# Reshaping an antibody against a SnoaL-like domain

The target, a SnoaL-like domain protein from Marinomonas spartinae: MQLTKRLEQILTDVLTSTIINKTQLAEYFTLDYQQWVDNKTLNFSDFVKHIQSLKAHLHHCEVSFDQMISEDNKVHSSHTVTAQTKAGENIKMKVVGLFIFAENKLQRTEELTCLLSGPNHEKNIGSR

The starting antibody Fv, heavy and light variable domains: VH: EVQLVESGGGLVQPGGSLRLSCAASGFTINSYVIHWVRQAPGKGLEWVASILLFFGLISYADSVKGRFTISADTSKNTAYLQMNSLRAEDTAVYYCARSSFSIGLFGLYFDYMDYWGQGTLVTVSS VL: DIQMTQSPSSLSASVGDRVTITCRASQSTTSFVAWYQQKPGKAPKLLIYSTDTLESGVPSRFSGSRSGTDFTLTISSLQPEDFATYYCQQEPIAGEEYTFGQGTKVEIK

Predicted complex (target, then binder):
């Protein structure tokens, strides 16, 4: 399977399904997986806690893939995520990231996110 | 101007209750994380509770779980800490603080506390 | 849970001295550290965030750094207004506890 299609499968399955336990997530991520977001790095166990917390508060999550480029075991992706919180609030964010595979599983991700609508869309304007 | 103003502190007997308020101005509390942090006399800072109202995310320190409830009212731009079953060790100055947060593809990441109120004293004593 | 052990618990220094305060994480941490200054009877004030970035309006004599699990706050030339208590704080993952160091009191010699 092309890694771009595999990334689409992983992001869609993880974001839009009920996959929340470590065993299920290990089908998509290596056990030594690391996530880098906004200069914070999580190991696999921390990542599992994060996604469990997020999915407990979201529904109607959808992902739209804007552009992808791959080389070797790496995929660069630009995609848009829309979601609704259980409180009825709407979120739209743009994600640009590097996704590094070991075989057909994600071993490392590095991403920047930009909140296009939702809370804190002004956080890059002198408030930090 | 960002401001946080705590109120509602006072003297209470063990087993009693108090409700603290944190009135915010210069920002919308729905878009930030609001924290309660306490400091016992002569002691360090201790995180108590946090709320991110936009996501309905609430967390508590183990020492207060089941006794304290954090909440917020967006119409008053005010956060609250309901403290029940108070103990002598809950005696402290209670600060309200805020953080921004970051949304990653798979999670939420809370930042440092950039603004603090001046605190309100809670004394739990017979 | 990551615990932050701050040292020293207090120190005495003179105006003009270089002061160094260390905060050690109990295990390898991937998070940032913030530093706060607190004067008696006042709320804490943010000095440094993201380990080494100065908050707006904070004098350049303050700096932050990291080596492994050790985070350091340095005051290059202590001023009279710098006599205070300093706290480090690890920024947690959402849903985890916020952890503060126990504080370092900087006193006049």
């Amino acid at each position: 399977m092309q890694l771009t299609k595999r990334l689409e499968q992983i992001l869609t399955d993880v974001l839009t399904s009920t996959i929340i336990n470590k065993t299920q997530l290990a089908e998509y991520f290596t056990l030594d997986y690391q996530q880098w977001v906004d200069n914070k790095t999580l190991n696999f166990s921390d990542f599992v806690k994060h996604i469990q917390s997020l999915k407990a508060h979201l529904h109607h999550c959808e992902v739209s893939f804007d552009q992808m480029i791959s080389e070797d075991n790496k995929v660069h992706s630009s995609h848009t995520v829309t979601a609704q919180t259980k409180a009825g609030e709407n979120i739209k964010m743009k994600v640009v990231g590097l996704f590094i595979f070991a075989e057909n599983k994600l071993q490392r991700t590095e991403e920047l996110t930009c909140l296009l609508s939702g809370p804190n869309h002004e956080k890059n304007i002198g408030s930090r | 101007e960002v401001q946080l103003v705590e109120s509602g502190g006072g003297l209470v007997q063990p087993g009693g209750s108090l409700r603290l308020s944190c009135a915010a101005s210069g920002f919308t509390i729905n878009s930030y994380v609001i924290h309660w942090v306490r400091q016992a006399p002569g002691k360090g800072l201790e995180w108590v509770a946090s709320i991110l109202l936009f996501f309905g995310l609430i967390s508590y320190a183990d020492s207060v779980k089941g006794r304290f409830t954090i909440s917020a009212d967006t119409s008053k731009n005010t956060a609250y800490l309901q403290m029940n079953s108070l103990r002598a060790e809950d005696t402290a100055v209670y600060y309200c603080a805020r953080s921004s947060f970051s949304i990653g593809l798979f999670g939420l990441y809370f930042d440092y506390m950039d603004y603090w109120g001046q605190g309100t004293l809670v004394t739990v004593s017979s | 849970d990551i615990q932050m052990t701050q040292s020293p618990s207090s120190l005495s220094a003179s105006v003009g001295d270089r002061v160094t305060i260390t905060c050690r994480a109990s295990q390898s941490t991937t998070s940032f550290v913030a530093w706060y200054q607190q004067k008696p009877g006042k709320a804490p004030k943010l000095l440094i965030y993201s380990t080494d970035t100065l908050e707006s309006g904070v004098p350049s004599r303050f700096s932050g750094s990291r080596s492994g699990t050790d985070f350091t706050l340095t005051i290059s030339s202590l001023q009279p207004e710098d006599f205070a208590t300093y706290y480090c704080q690890q920024e947690p993952i959402a849903g985890e506890e916020y952890t503060f160091g126990q504080g370092t009191k900087v006193e006049i010699k």

The site combines a largely hydrophobic pocket (L11, V14, L15, F47, I51) with nearby polar residues such as H79 and E111. Around it lie a helix face running from D46 to H57, strand surfaces at V37 to L42 and T85 to M93, and a loop at P119.

Antibody residues always carry the label heavy or light, and unlabelled residues belong to the target. Numbering is sequential along each chain. All structures and binding effects here are computed predictions, so experiments might disagree. Each design is compared with its parent, the best design so far.

## 1. Heavy Y32T and F101Q

Both replacements remove aromatic rings near the target's loop. Heavy Y32, in CDR-H1, grazes N120, while heavy F101, in CDR-H3, rests on P119.

Predicted affinity falls sharply, and the parent stays. The variant has no reliable bound position, so its contacts cannot explain the loss. Rings pack well against proline, which may matter here, but either replacement could be responsible.

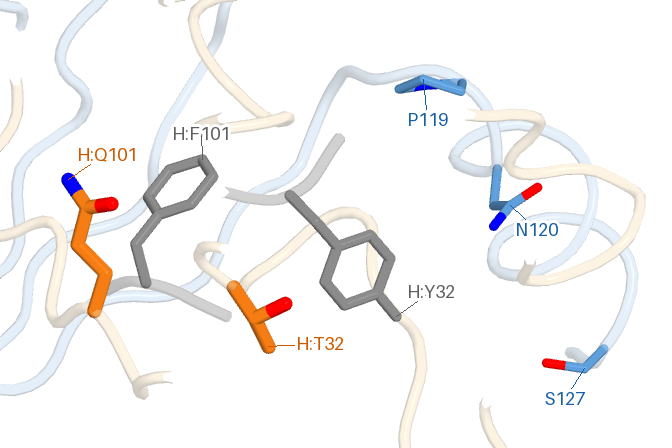
Heavy F101Q and Y32T near P119, N120 and S127, with old side chains gray, new ones orange and target residues blue. These views use one predicted model apiece and draw its polar contacts as dashes; a bond that most other predictions lack is treated as absent in the text.

## 2. Heavy S102F, L105R and L108G

In CDR-H3, heavy S102 brushes D38 and R128. Heavy L105 sits against L11, L15, H79 and E111, and heavy L108 against L54. The leucines' backbones hydrogen-bond to E111 and H50, respectively.

With these replacements, predicted binding comes out far weaker, and none is kept. No dependable complex emerges. Burying arginine's charge, adding a bulky ring and loosening the loop with glycine are all possible costs.

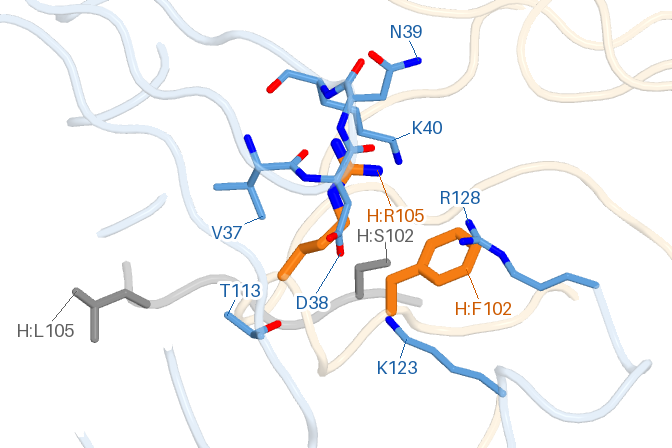
Heavy L105R and S102F, laid onto the parent's pose, with target residues including D38, T113 and R128.

## 3. Heavy S31N, F54Y, F55Y and Y112E

Heavy S31 contacts P119 and N120, and heavy Y112 leans on R128. In CDR-H2, heavy F54 and heavy F55 cover T85 and I91, the former also reaching E89, G118 and P119.

The modelled hold on the target becomes much looser, so the parent remains. The variant cannot be placed with confidence. Tyrosine's hydroxyl may be hard to accommodate near I91, though the other replacements cloud that reading.

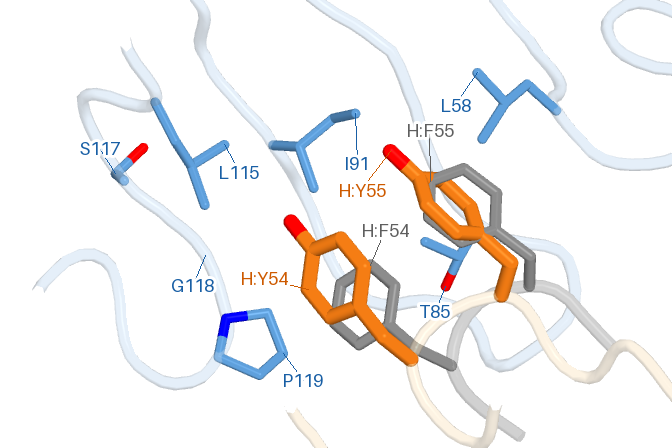
Heavy F54Y and F55Y beside L58, T85, I91 and the loop around P119.

## 4. Heavy I103L, G107A and Y109F

Heavy I103 touches M93 and L115, with a backbone hydrogen bond to T113. Heavy G107 skims H50 and L54. Heavy Y109 hydrogen-bonds to Q35 and lies against V37, K40, L42 and H50.

Together, these CDR-H3 replacements yield a tighter predicted binder, which becomes the parent. Heavy L103 meets I91 and M93 and keeps the T113 bond, heavy A107 rests on H50, and heavy F109 retains the ring's packing without the Q35 bond. Better nonpolar fit may outweigh that loss, along with the loss of heavy L108's bond to H50 and heavy D111's salt bridge with R128.

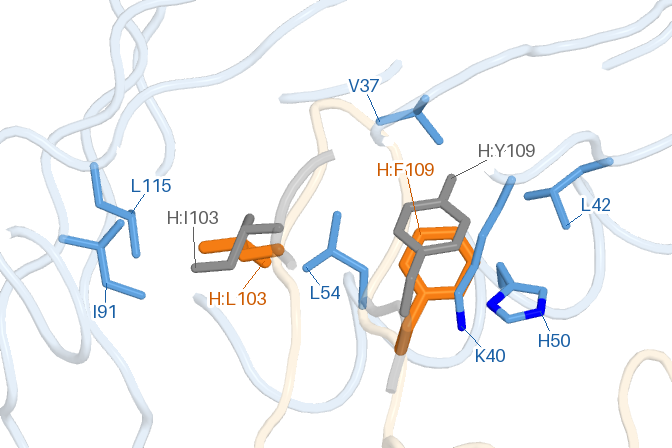
Heavy Y109F and I103L among V37, K40, L42, H50, L54, I91 and L115.

## 5. Heavy G104L and L105N, light F32N

Heavy G104 lies loosely beside V37, L54, M93, E111 and T113. Heavy L105 now nestles against L15, H79 and F99, and light F32, in CDR-L1, against K40.

Predicted affinity goes down, and the design is dropped. Heavy L104 reaches V37, D38 and K40, but heavy L103 loses its T113 bond. Heavy N105 hydrogen-bonds to E111 without the leucine's packing, and light N32 makes only faint contact. One plausible cost is that asparagine leaves the pocket underfilled.

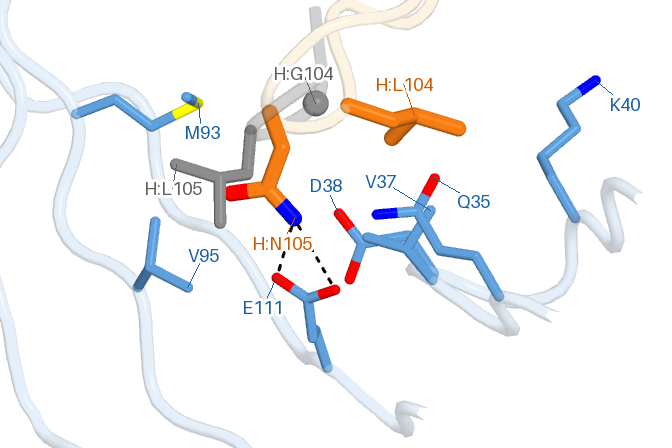
Heavy L105N and G104L with target residues including V37, D38, K40 and E111.

## 6. Heavy F55M and G56V

Heavy F55 covers T85 and I91, while its CDR-H2 neighbour, heavy G56, just reaches A87.

With this pair, computed binding is weaker than for the parent, which stays. Heavy M55 turns to L58, and heavy V56 settles on A87. These contacts may be poor compensation for a flat ring on I91, or valine may strain a turn suited to glycine.

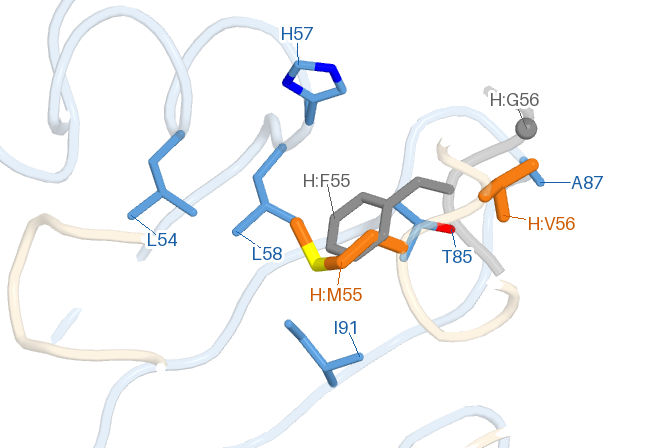
Heavy F55M and G56V near L58, T85, A87 and I91.

## 7. Heavy N30R and L105Q

Heavy N30, in CDR-H1, hardly touches E89. Heavy L105 fills the space by L15, H79 and F99, its backbone bonded to E111.

The predicted effect is a tighter hold, and both replacements carry forward. Heavy R30 forms a salt bridge with E89. Heavy Q105 hydrogen-bonds to H79 and E111 while packing against V95 and E111. Longer than asparagine and uncharged unlike arginine, glutamine may satisfy these polar groups while still filling space. Its contribution cannot be separated from the salt bridge's.

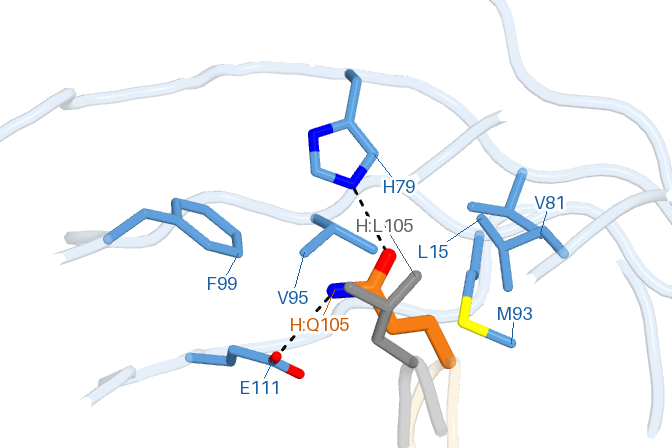
Heavy L105Q surrounded by L15, H79, V95, F99 and E111.

## 8. Heavy G26N, light F32Y and A94S

Heavy G26 grazes E122, light F32 rests on N39 and K40, and light A94, in CDR-L3, brushes S53.

Applied to the parent, these yield a roughly equivalent predicted binder and are not kept. Light Y32 stays on K40 and hydrogen-bonds to the T41 backbone, light S94 bonds to S53 and H57, and heavy N26 has no lasting contact. The new bonds may gain little because they displace similar bonds to water.

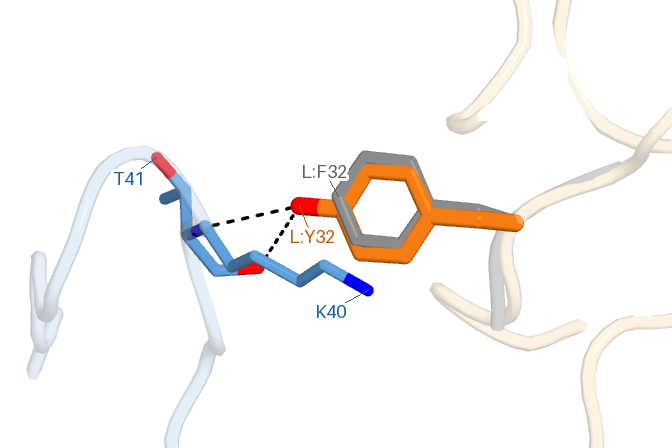
Light F32Y by K40 and T41, with the parent laid onto the new pose.

## 9. Heavy S31E, light E55M

Heavy S31 sits on P119, its backbone now bonded to H121. Light E55, in CDR-L2, makes no consistent contact.

The prediction is essentially unchanged binding, so the parent stands. Heavy E31 still touches P119 and bonds to the N120 backbone, while light M55 remains unengaged. Glutamate finds no salt bridge, and the exchange of hydrogen bonds looks like an even trade despite small contact shifts elsewhere.

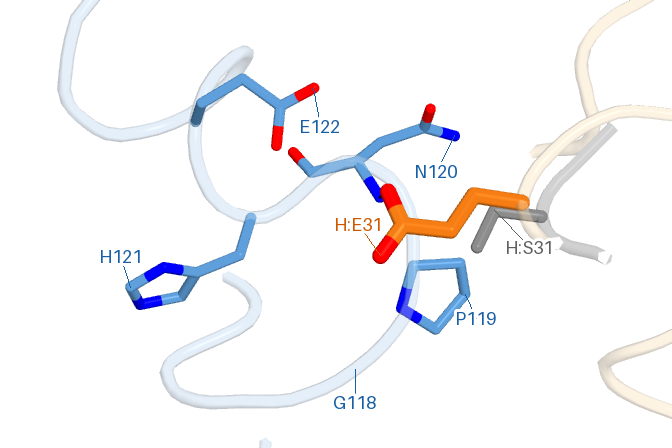
Heavy S31E beside the target's G118 to E122.

## 10. Light F32N and G95L

Light F32 lies on N39 and K40, and light G95, in CDR-L3, skims S53.

Predicted affinity is about flat, and the parent is retained. Neither new residue holds a steady contact. The light F32 ring therefore seems dispensable, suggesting that the heavy replacements caused the decline in design 5.

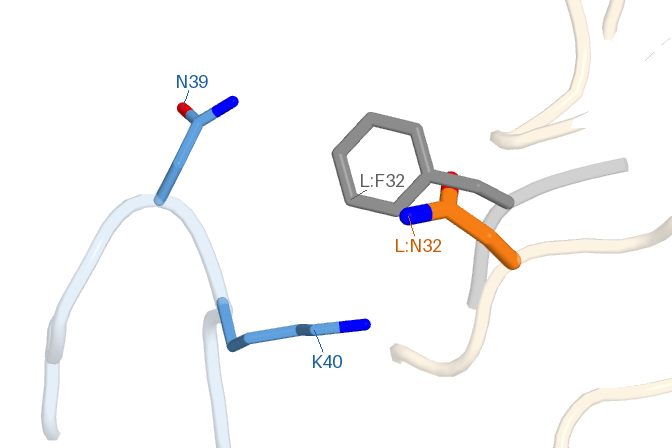
Light F32N next to N39 and K40.

## 11. Heavy S31P, G104P and F106L, light S56G

Heavy F106 sits among L11, V14, L15, F47 and I51, bonded backbone to backbone with I51. Heavy S31 contacts P119 and H121, heavy G104 lightly touches V37, L54, M93 and T113, and light S56 has no stable contact.

With these replacements, modelled binding comes out far weaker, and all are discarded. The antibody shifts, and heavy L106 leaves the pocket for I91 and M93. Heavy P31 loses contact, while heavy P104 only grazes T113 and L115. Leucine may fill the pocket poorly, or the prolines may distort their loops.

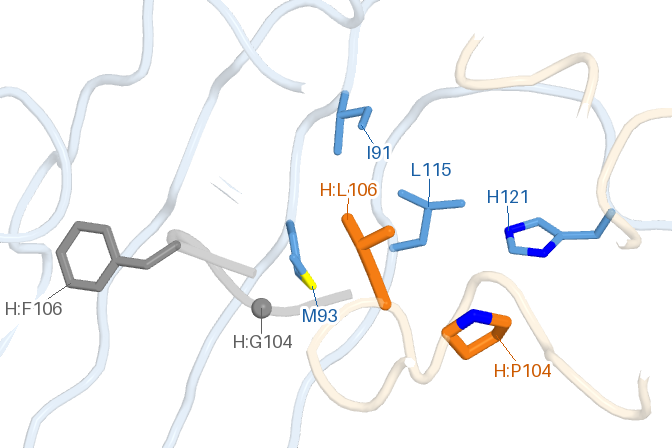
Heavy F106L and G104P near I91, M93, L115 and H121, with the parent laid onto the new pose.

## 12. Heavy F55S, light A94H

Heavy F55 spans H57, T85 and I91, while light A94 scarcely reaches S53.

The predicted hold loosens greatly, leaving the parent in place. Light H94 packs and hydrogen-bonds with S53 and H57, but heavy S55 only skims T85 and A87. The antibody shifts, and CDR-H1 loses contacts with H121. Alongside designs 3 and 6, this suggests that heavy F55 helps seat the antibody, although it is never replaced alone.

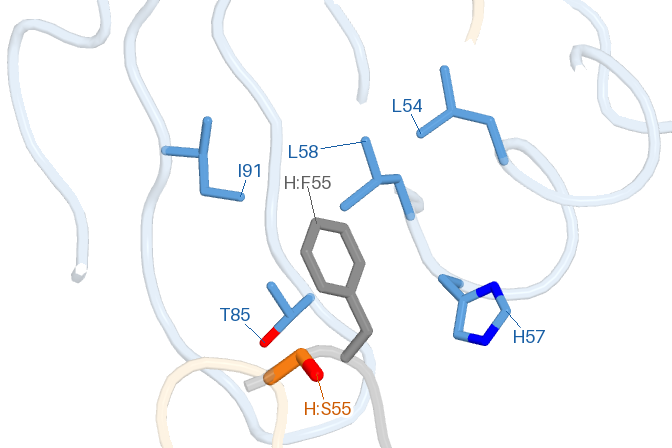
Heavy F55S facing L54, H57, L58, T85 and I91.

## 13. Heavy S31G and G104T, light I93V and A94P

Heavy S31 contacts P119 and H121, and heavy G104 sits loosely by V37, L54, M93 and T113. In CDR-L3, light I93 rests on H50 and light A94 brushes S53.

This set yields a tighter predicted binder and a new parent. Heavy G31 bonds to N120 through its backbone, and heavy T104 packs against V37, perhaps fitting better than leucine or proline. Light V93 meets K49, H50 and S53, while light P94 rests on H57 with a backbone bond to S53.

Elsewhere, light S31 and light S50 gain hydrogen bonds to D46 and K40, respectively, though heavy L103 loses its T113 bond. Closer seating of the light chain along the helix may explain the gain, but no single replacement can claim it.

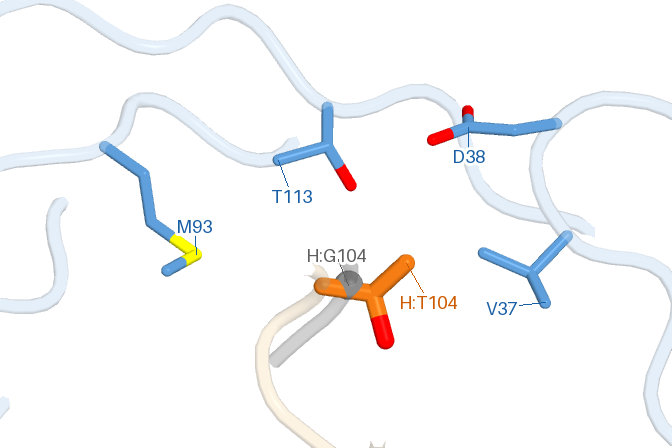
Heavy G104T among V37, D38, M93 and T113.

## 14. Heavy G56R, F106W and L108Y, light P94L

Heavy F106 occupies the hydrophobic pocket, and light P94 engages S53 and H57. Heavy G56 makes glancing contact with A87, as heavy L108 does with H50 and L54.

The prediction is greatly reduced binding, and the parent stays. Heavy W106 hydrogen-bonds to E111 but gives up V14, L15 and the backbone bond with I51. Heavy R56 meets A87, heavy Y108 meets L42 and H50, and light L94 adds L54, while heavy F55 loses I91. Tryptophan may be too large to seat properly, though any of these bulkier residues could disturb the fit.

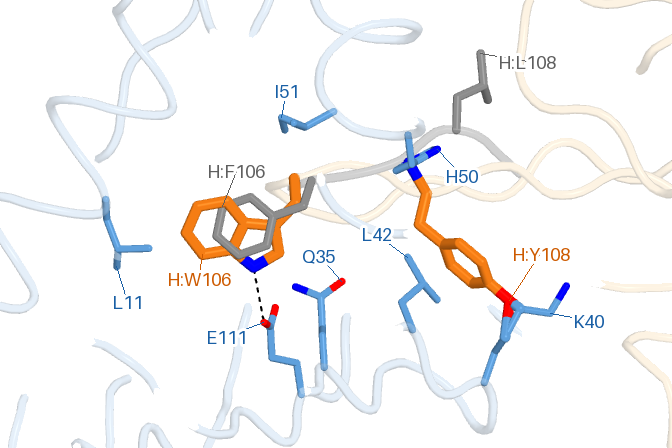
Heavy F106W and L108Y with L11, Q35, L42, H50, I51 and E111.

## What the target wants

The best overall is design 13, which also carries the replacements from designs 4 and 7. It is predicted to bind far better than the start, with a confidently modelled interface.

Its sequence: VH: EVQLVESGGGLVQPGGSLRLSCAASGFTIRGYVIHWVRQAPGKGLEWVASILLFFGLISYADSVKGRFTISADTSKNTAYLQMNSLRAEDTAVYYCARSSFSLTQFALFFDYMDYWGQGTLVTVSS VL: DIQMTQSPSSLSASVGDRVTITCRASQSTTSFVAWYQQKPGKAPKLLIYSTDTLESGVPSRFSGSRSGTDFTLTISSLQPEDFATYYCQQEPVPGEEYTFGQGTKVEIK

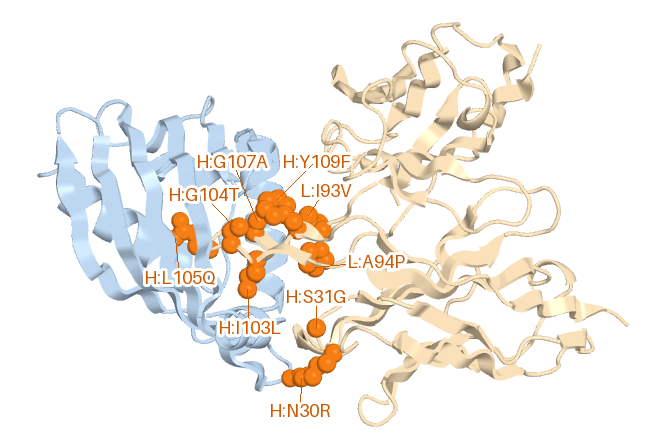
The final complex, with the target pale blue, the antibody pale orange and side chains that differ from the start as orange spheres.

The predictions favor a CDR-H3 that matches the pocket's mixed chemistry: phenylalanine at heavy 106 among the hydrophobic residues, and a long, neutral amide at heavy 105 for H79 and E111. Nonpolar heavy L103 and F109 and compact heavy T104 and A107 complete the fit.

Around the pocket, they favor phenylalanines at heavy 54 and 55 over T85 and I91, a positive charge at heavy 30 for E89, and compact nonpolar residues at light 93 and 94 along the helix. Light 32 appears tolerant.

Because the replacements come in groups, these preferences remain inferences. The predictions argue against resizing heavy F106, replacing heavy F55, putting a short or positively charged side chain at heavy 105, and relying on extra hydrogen bonds at the rim to make up for lost packing.